# Side-chain substitutions in a minibinder against a Bacillales phospholipase

The target is a phospholipase from Bacillales, possibly one domain of a larger protein. Its site is a largely hydrophobic helical face, edged by basic side chains and flanked by loops.

Target sequence: MSRKRSSFCIFPGYRWCGPGCSGPGAPINGVDACCKAHDKCLNSGRSRCSCDREFLHCLRPKVNLHDKEGRVATIIYIYMKIQAGFTCSPINKR

Starting binder, a two-helix design of 64 residues: NNMSPEDIDALLDEMLTGLDQAEQMIKDRRAAKRPSKKAVRAAGAKIAHLARLMGIVYEIDKQQ

Modelled complex:
Amino acid sequence: MSRKRSSFCIFPGYRWCGPGCSGPGAPINGVDACCKAHDKCLNSGRSRCSCDREFLHCLRPKVNLHDKEGRVATIIYIYMKIQAGFTCSPINKR
Amino acid sequence: NNMSPEDIDALLDEMLTGLDQAEQMIKDRRAAKRPSKKAVRAAGAKIAHLARLMGIVYEIDKQQ
Repeated sequence: MSRKRSSFCIFPGYRWCGPGCSGPGAPINGVDACCKAHDKCLNSGRSRCSCDREFLHCLRPKVNLHDKEGRVATIIYIYMKIQAGFTCSPINKR
Repeated sequence: NNMSPEDIDALLDEMLTGLDQAEQMIKDRRAAKRPSKKAVRAAGAKIAHLARLMGIVYEIDKQQ
């Protein structure tokens, strides 16, 4: 359990991207910085939907498959876009 | 085993297209009070396909 928290993240070298991957240290690149901002947003009391949408906005211009940073961005973007479909979808509760 | 630049571009197009489709399926399903089993299976199949494509992308960097 504790091994996954801070010393082993699913993307090698990344510090802020993924469950149990919350630093410490400076983010290693722009994608990792997006992850850090998302982690901080979730801890700030803002809605999960709002945080997920900001995260997607941060990631979108970094999406590409031609370099490692872009491939990491793409994997996270797809995962989070699907998740935001659940966290931001209107529930028909009128 | 190694993907050409054209294969890499086509893969991204497939992932983003599939993502747009999955997003719409999720919206439609969640808006329905009682979504059909067909709609649930279709959304699940699209998500599973995207998960396979994400796995392919993840493995690119593990071979370096």

The binder's first helix ran from target Leu65 and His66, past Ile78 and Lys81, to Phe86. Its second helix covered target Ile75, Ile78 and Ile82 and ended beside Lys68 and Arg71. All structures and outcomes here were computed, and none was measured. Each trial was built on and compared with the reference, the best design up to that point.

## 1. Leu19→Gly + Asp61→Asn

Binder Leu19, on the first helix, lay against target Tyr77, Ile78, Lys81 and Ile82. Binder Asp61, on the second, touched target Lys68 and formed a salt bridge with Arg71. Computed binding went down sharply, and the starting design remained the reference. No reliable pose emerged. Lost leucine packing may have contributed, but the pair left the cause unresolved.

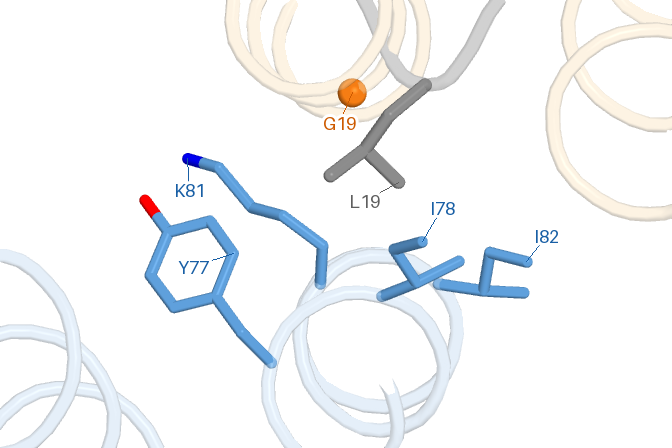
Leu19→Gly beside target Tyr77, Ile78, Lys81 and Ile82, with the old side chain gray, the new residue orange and the target's residues blue. These views use one predicted model apiece and draw its polar contacts as dashes; some don't hold up in repeat predictions, and the text doesn't count them.

## 2. Ile26→Trp + Arg30→Met

Late in the first helix, Ile26 rested on target Phe86, and Arg30 on target Ser89. This variant was expected to be a much weaker binder and was dropped. It could not be placed with confidence, perhaps because tryptophan crowded the site or methionine lacked arginine's polar tip.

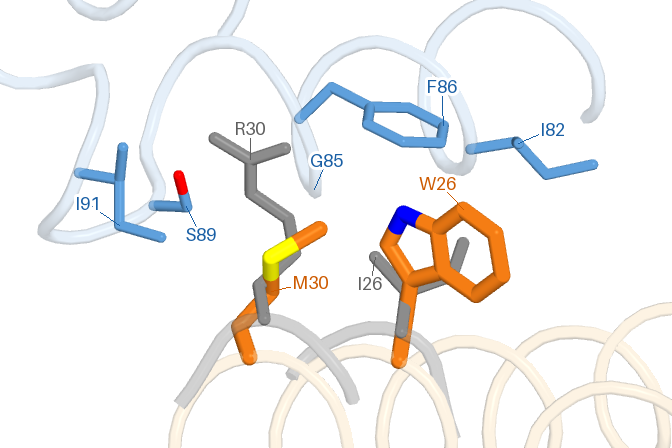
Ile26→Trp + Arg30→Met near target Ile82, Phe86, Ser89 and Ile91.

## 3. Ala51→Phe

Ala51, on the second helix, had no consistent contact with the target. The substitution was computed to be favorable and entered the reference. The new ring reached target Tyr79, probably covering hydrophobic surface that a methyl group left exposed.

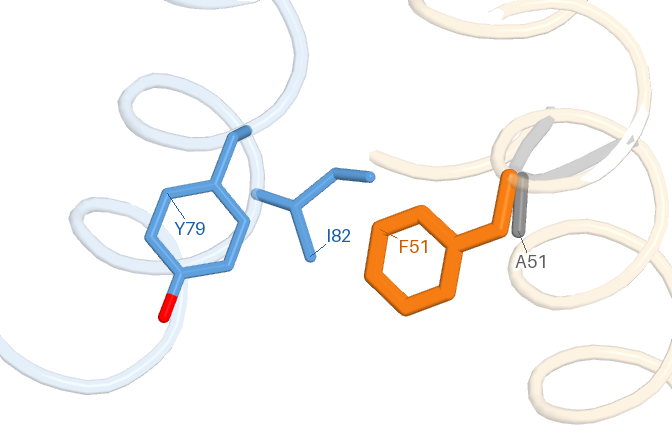
Ala51→Phe beside target Tyr79 and Ile82.

## 4. Ile8→Leu + Leu19→Gly + Glu23→Gln

Along the first helix, Ile8 touched target Leu65 and His66, Leu19 met target Tyr77, Ile78 and Lys81, and Glu23 paired with that lysine. By the model, the variant was far less likely to bind, and it was set aside. Its pose was uncertain. Removing both packing and a salt bridge around target Lys81 may have left that stretch unanchored.

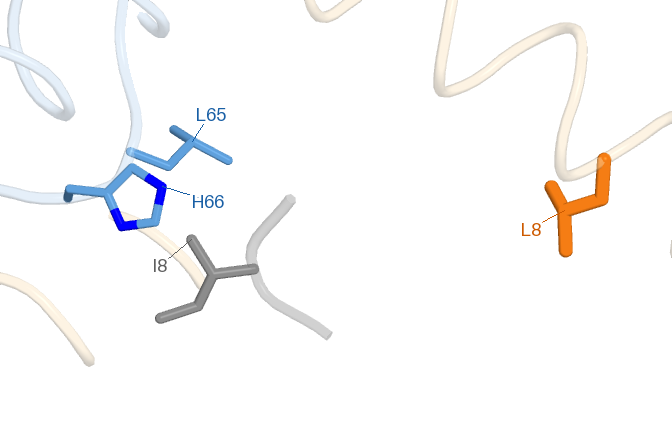
Ile8→Leu, laid onto the earlier design's pose, beside target Leu65 and His66.

## 5. Leu12→Ile + Leu50→Ile + Asp61→Gln

Binder Leu12 sat against target Leu65, Leu50 grazed target Ile78 and Ile82, and Asp61 paired with target Arg71. The combination was expected to reduce affinity greatly, so the reference stood. No dependable complex was predicted. Isoleucine suits helices less well than leucine, but the lost charge pair could also have mattered.

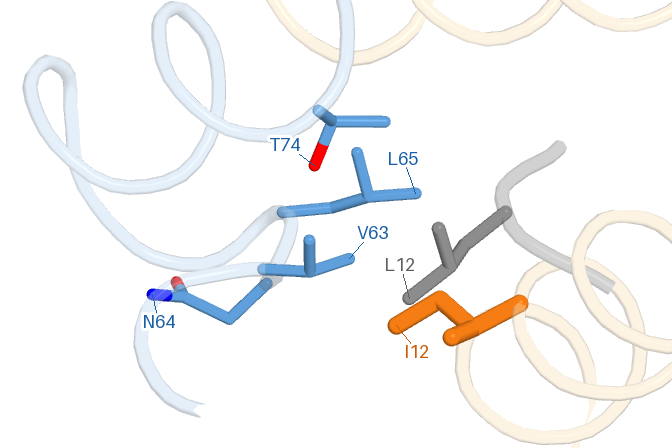
Leu12→Ile near target Val63, Asn64, Leu65 and Thr74.

## 6. Leu11→Met

Leu11, on the first helix, leaned on target Leu65. Computed binding fell steeply, and leucine stayed. Methionine only brushed Leu65. Although binder Phe51 gained target Ile82, Met54 lost target Tyr79, and Tyr58 lost its packing and hydrogen bond with target Ile10. Leucine's compact shape apparently helped seat both helices.

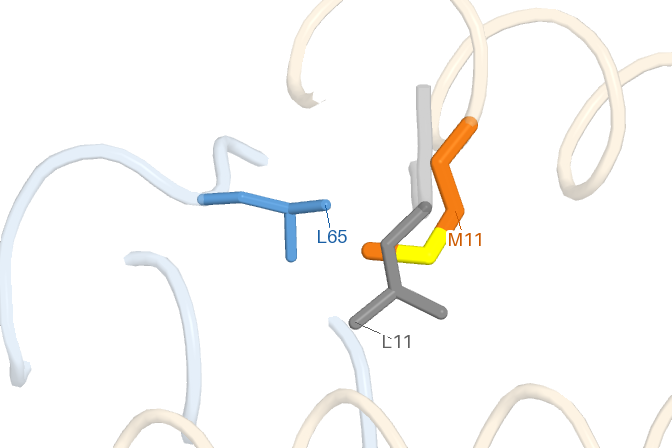
Leu11→Met beside target Leu65.

## 7. Leu11→Ala + Phe51→Asp

Binder Leu11 and Phe51 contacted target Leu65 and Tyr79, respectively. The pair was computed to be strongly unfavorable and was discarded. No convincing pose remained, plausibly because one hydrophobic contact was trimmed while the other gave way to a charge that is costly to bury.

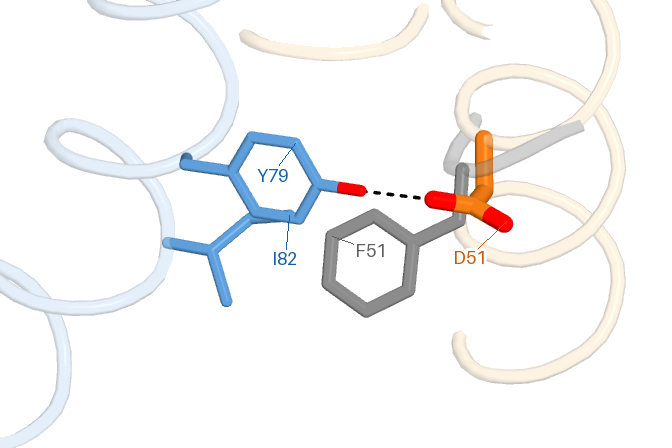
Phe51→Asp beside target Tyr79 and Ile82.

## 8. Ile8→Val

Ile8, early in the first helix, met target Leu65 and His66. Computed binding was essentially unchanged, and the reference kept isoleucine. Valine, one carbon smaller, held Leu65 but lost His66, suggesting that this contact with the histidine added little.

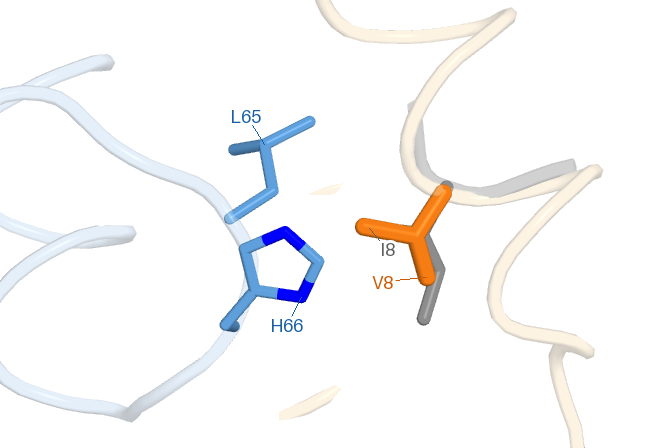
Ile8→Val beside target Leu65 and His66.

## 9. Tyr58→Ser + Asp61→Leu

On the second helix, Tyr58 nestled against target Ile10, Phe11 and Ile75 and hydrogen-bonded to the Ile10 backbone, while Asp61 engaged target Lys68 and Arg71. A far weaker binder was expected, and neither substitution was kept. The model found no trustworthy arrangement. Serine presumably could not fill the ring's space, and leucine offered the basic residues no polar partner.

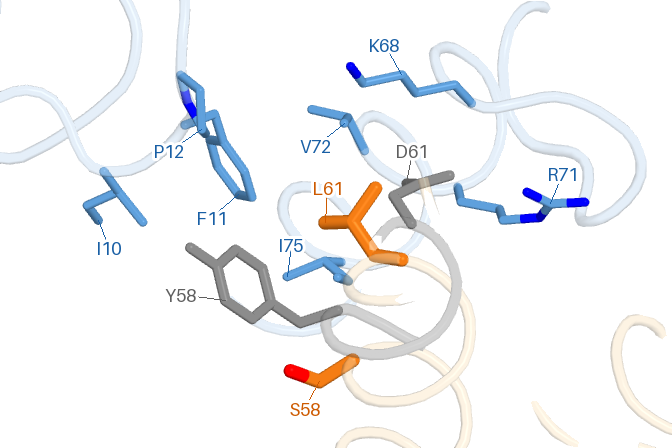
Tyr58→Ser + Asp61→Leu near target Ile10, Phe11, Lys68, Arg71 and Ile75.

## 10. Met15→Leu

Met15, midway along the first helix, reached target Thr74 and Ile78. Computed binding dropped markedly, so methionine was retained. Leucine touched only Ile78. Binder Phe51 picked up target Ile82, but Tyr58 and Asp61 lost packing with target Ile10 and Lys68, respectively. The longer, flexible methionine probably fitted this surface better.

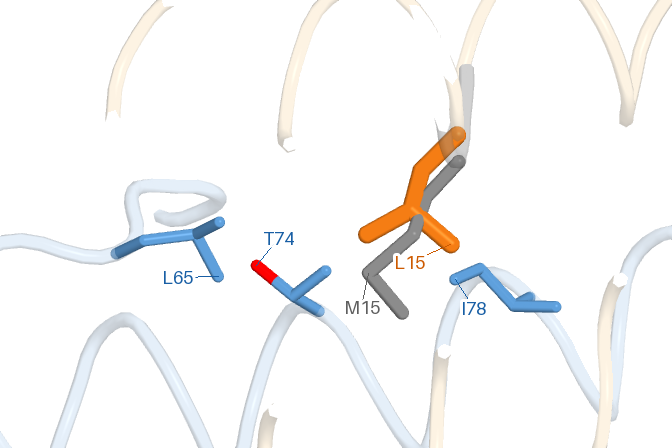
Met15→Leu near target Leu65, Thr74 and Ile78.

## 11. Asp61→Asn

Binder Asp61 lay against target Lys68 and formed a salt bridge with Arg71. The substitution was expected to enhance affinity and was carried forward. Asparagine contacted both, hydrogen-bonding to Arg71 and the Lys68 backbone, and binder Gln64 also bonded to Arg71. An amide both donates and accepts hydrogen bonds, which seemingly outweighed the lost charge. This pointed to Leu19→Gly as the likely liability in trial 1.

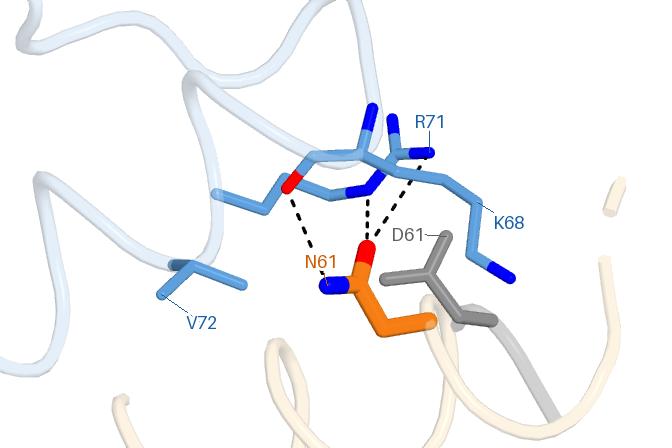
Asp61→Asn beside target Lys68, Arg71 and Val72.

## 12. Ile8→Leu + Arg29→Val

At opposite ends of the first helix, Ile8 touched target Leu65 and His66, and Arg29 skimmed target Phe86. The variant was more likely to bind, by the model, and became the reference. Leu8 kept both partners, while Val29 had no regular one. Binder Arg30 gained a hydrogen bond to the target Gly85 backbone, and Ile47 and Leu50 met target Phe86 and Ile82, respectively. Closer seating may explain the gain, though neither substitution can be credited alone.

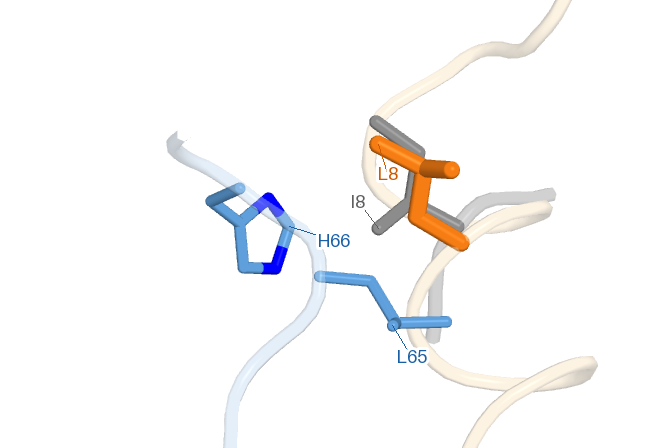
Ile8→Leu beside target Leu65 and His66.

## 13. Leu12→Asp + Arg30→Leu

Binder Leu12 covered target Val63 and Leu65. Binder Arg30 touched target Phe86 and Pro90 and hydrogen-bonded to the Gly85 and Phe86 backbones. Computed binding went down heavily, leaving the reference unchanged. Asp12 kept only Leu65, and Leu30 met target Phe86, Ser89 and Ile91 without those hydrogen bonds. Despite new first-helix contacts, the second helix lost packing with target Tyr79 and bonds to the Ile10 and Lys68 backbones. Either substitution might have shifted the binder.

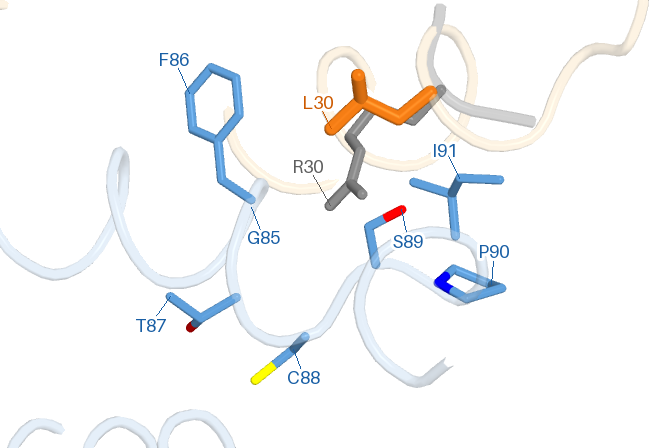
Arg30→Leu near target Gly85, Phe86, Ser89, Pro90 and Ile91.

## 14. Asp7→Glu

Asp7, on the first helix, had no lasting target partner. The substitution was computed to be about neutral and was not adopted. Glutamate found no partner either, as might be expected at an exposed position, and binder Arg30 lost target Pro90 at no evident cost.

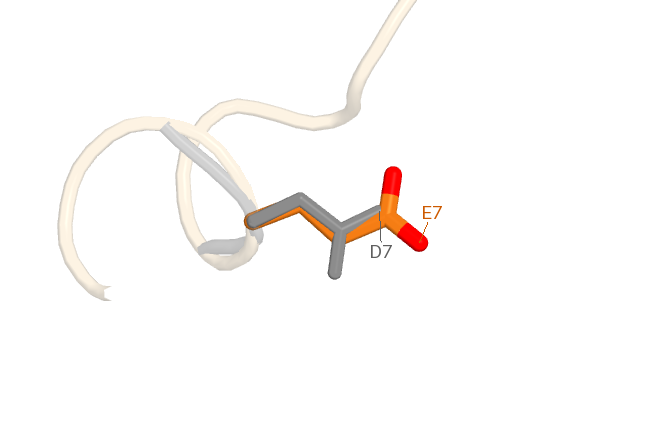
Asp7→Glu, with no target residue close enough to draw.

## 15. Leu12→Glu + Leu19→Gly + Val40→Ile

Binder Leu12 contacted target Val63 and Leu65, and Leu19 met target Tyr77, Ile78, Lys81 and Ile82. Val40, on the second helix, lay outside the interface. The variant was expected to be a stronger binder, and all three substitutions entered the reference.

Glu12 preserved the packing and added a hydrogen bond to the target Leu65 backbone. Gly19 scarcely reached the target, and Ile40 stayed clear. Binder Leu16 gained target Arg60 and Val63, and Asp20 formed a salt bridge with target Lys81, while some contacts around target Phe86 were lost. Glutamate's reach and a reseated helix may have offset the missing Leu19 side chain, but the individual contributions were not separated.

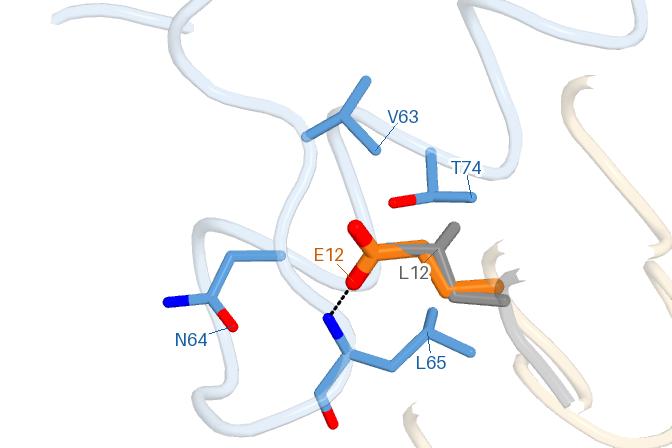
Leu12→Glu near target Val63, Asn64, Leu65 and Thr74.

## 16. Met54→Lys

Met54, on the second helix, sat among target Ile75, Ile78 and Tyr79. The substitution was expected to reduce affinity severely and was rejected. Lysine retained only Ile75. Binder Leu50 lost target Ile78, and Glu12 and Tyr58 lost their hydrogen bonds to the target backbone. A charge in this hydrophobic patch probably unsettled the wider interface.

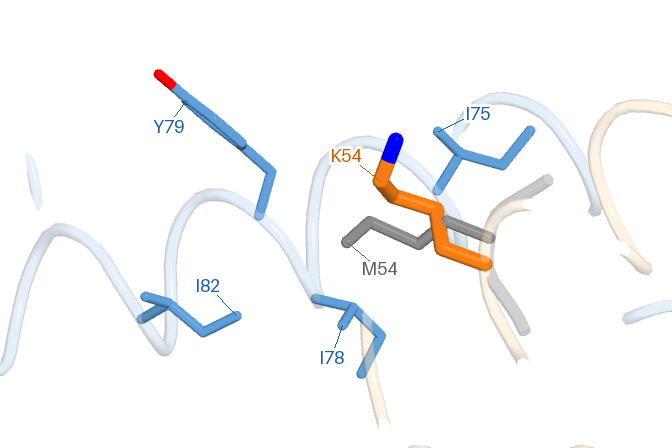
Met54→Lys among target Ile75, Ile78, Tyr79 and Ile82.

## 17. Gly19→Ala

Binder Gly19 made only glancing contact with target Ile78 and Lys81. Computed binding held about level, and glycine remained. Alanine's methyl group settled against both residues, apparently adding too little to matter.

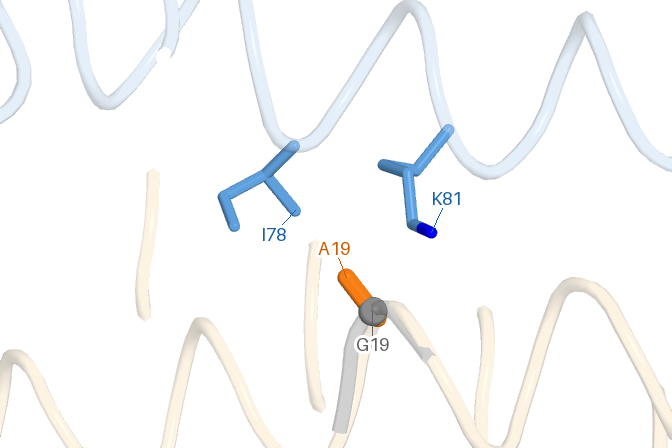
Gly19→Ala beside target Ile78 and Lys81.

## 18. Arg34→Gln

Arg34, in the loop between the binder's helices, made no persistent target contact. The variant was about equally likely to bind, by the model, so the reference stood. Glutamine also stayed off the target, which probably explains the indifference.

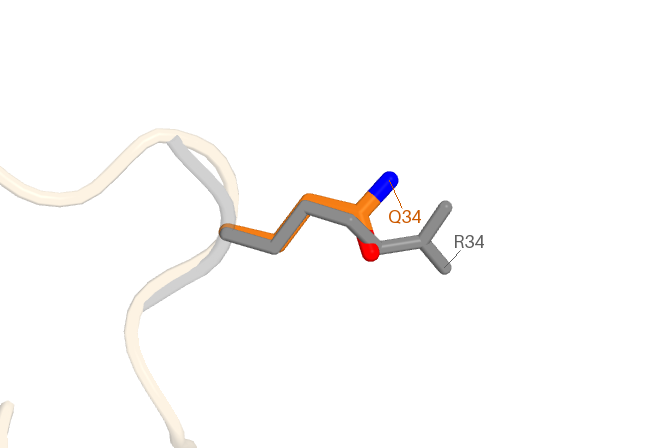
Arg34→Gln, with no target residue near enough to show.

## The final design and what the predictions favor

The best design came from trial 15 and was expected to be a far stronger binder than the start. It carried Ile8→Leu + Leu12→Glu + Leu19→Gly + Arg29→Val + Val40→Ile + Ala51→Phe + Asp61→Asn.

Final sequence: NNMSPEDLDALEDEMLTGGDQAEQMIKDVRAAKRPSKKAIRAAGAKIAHLFRLMGIVYEINKQQ

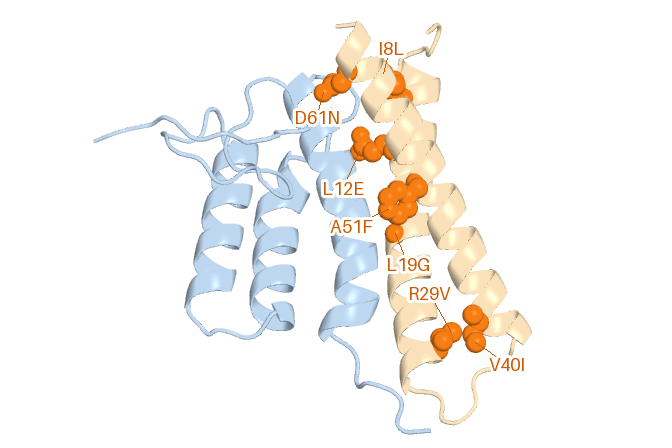
The whole final complex, with the target pale blue, the binder pale orange and side chains that differ from the start as orange spheres.

The predictions favor a hydrophobic center over target Ile75, Ile78, Tyr79 and Ile82, with flexible methionines at binder positions 15 and 54, an aromatic ring at 51, and support from Ile47, Leu50 and Val57. Target Leu65 is best met by leucine at binder position 11 and an aliphatic residue at 8, where the exact shape seems less critical.

Around that center, they favor polar groups that reach the target backbone: binder Glu12 to target Leu65, Arg30 to Phe86, Tyr58 to Ile10, and Asn61 to Lys68. Of these, only Asn61 was tested by itself, and it outranked aspartate even beside target Arg71. Binder Asp20 and Glu23 supply acidic partners for target Lys81, while binder positions 7 and 34 tolerated the mild changes tried.

The predictions argue against charge in the hydrophobic center, against treating leucine and methionine as interchangeable at binder positions 11 and 15, and, less directly, against giving up Arg30 or Tyr58. A small residue at binder position 19 was tolerated only alongside Glu12 and Ile40, so removing that packing without compensating contacts is best avoided.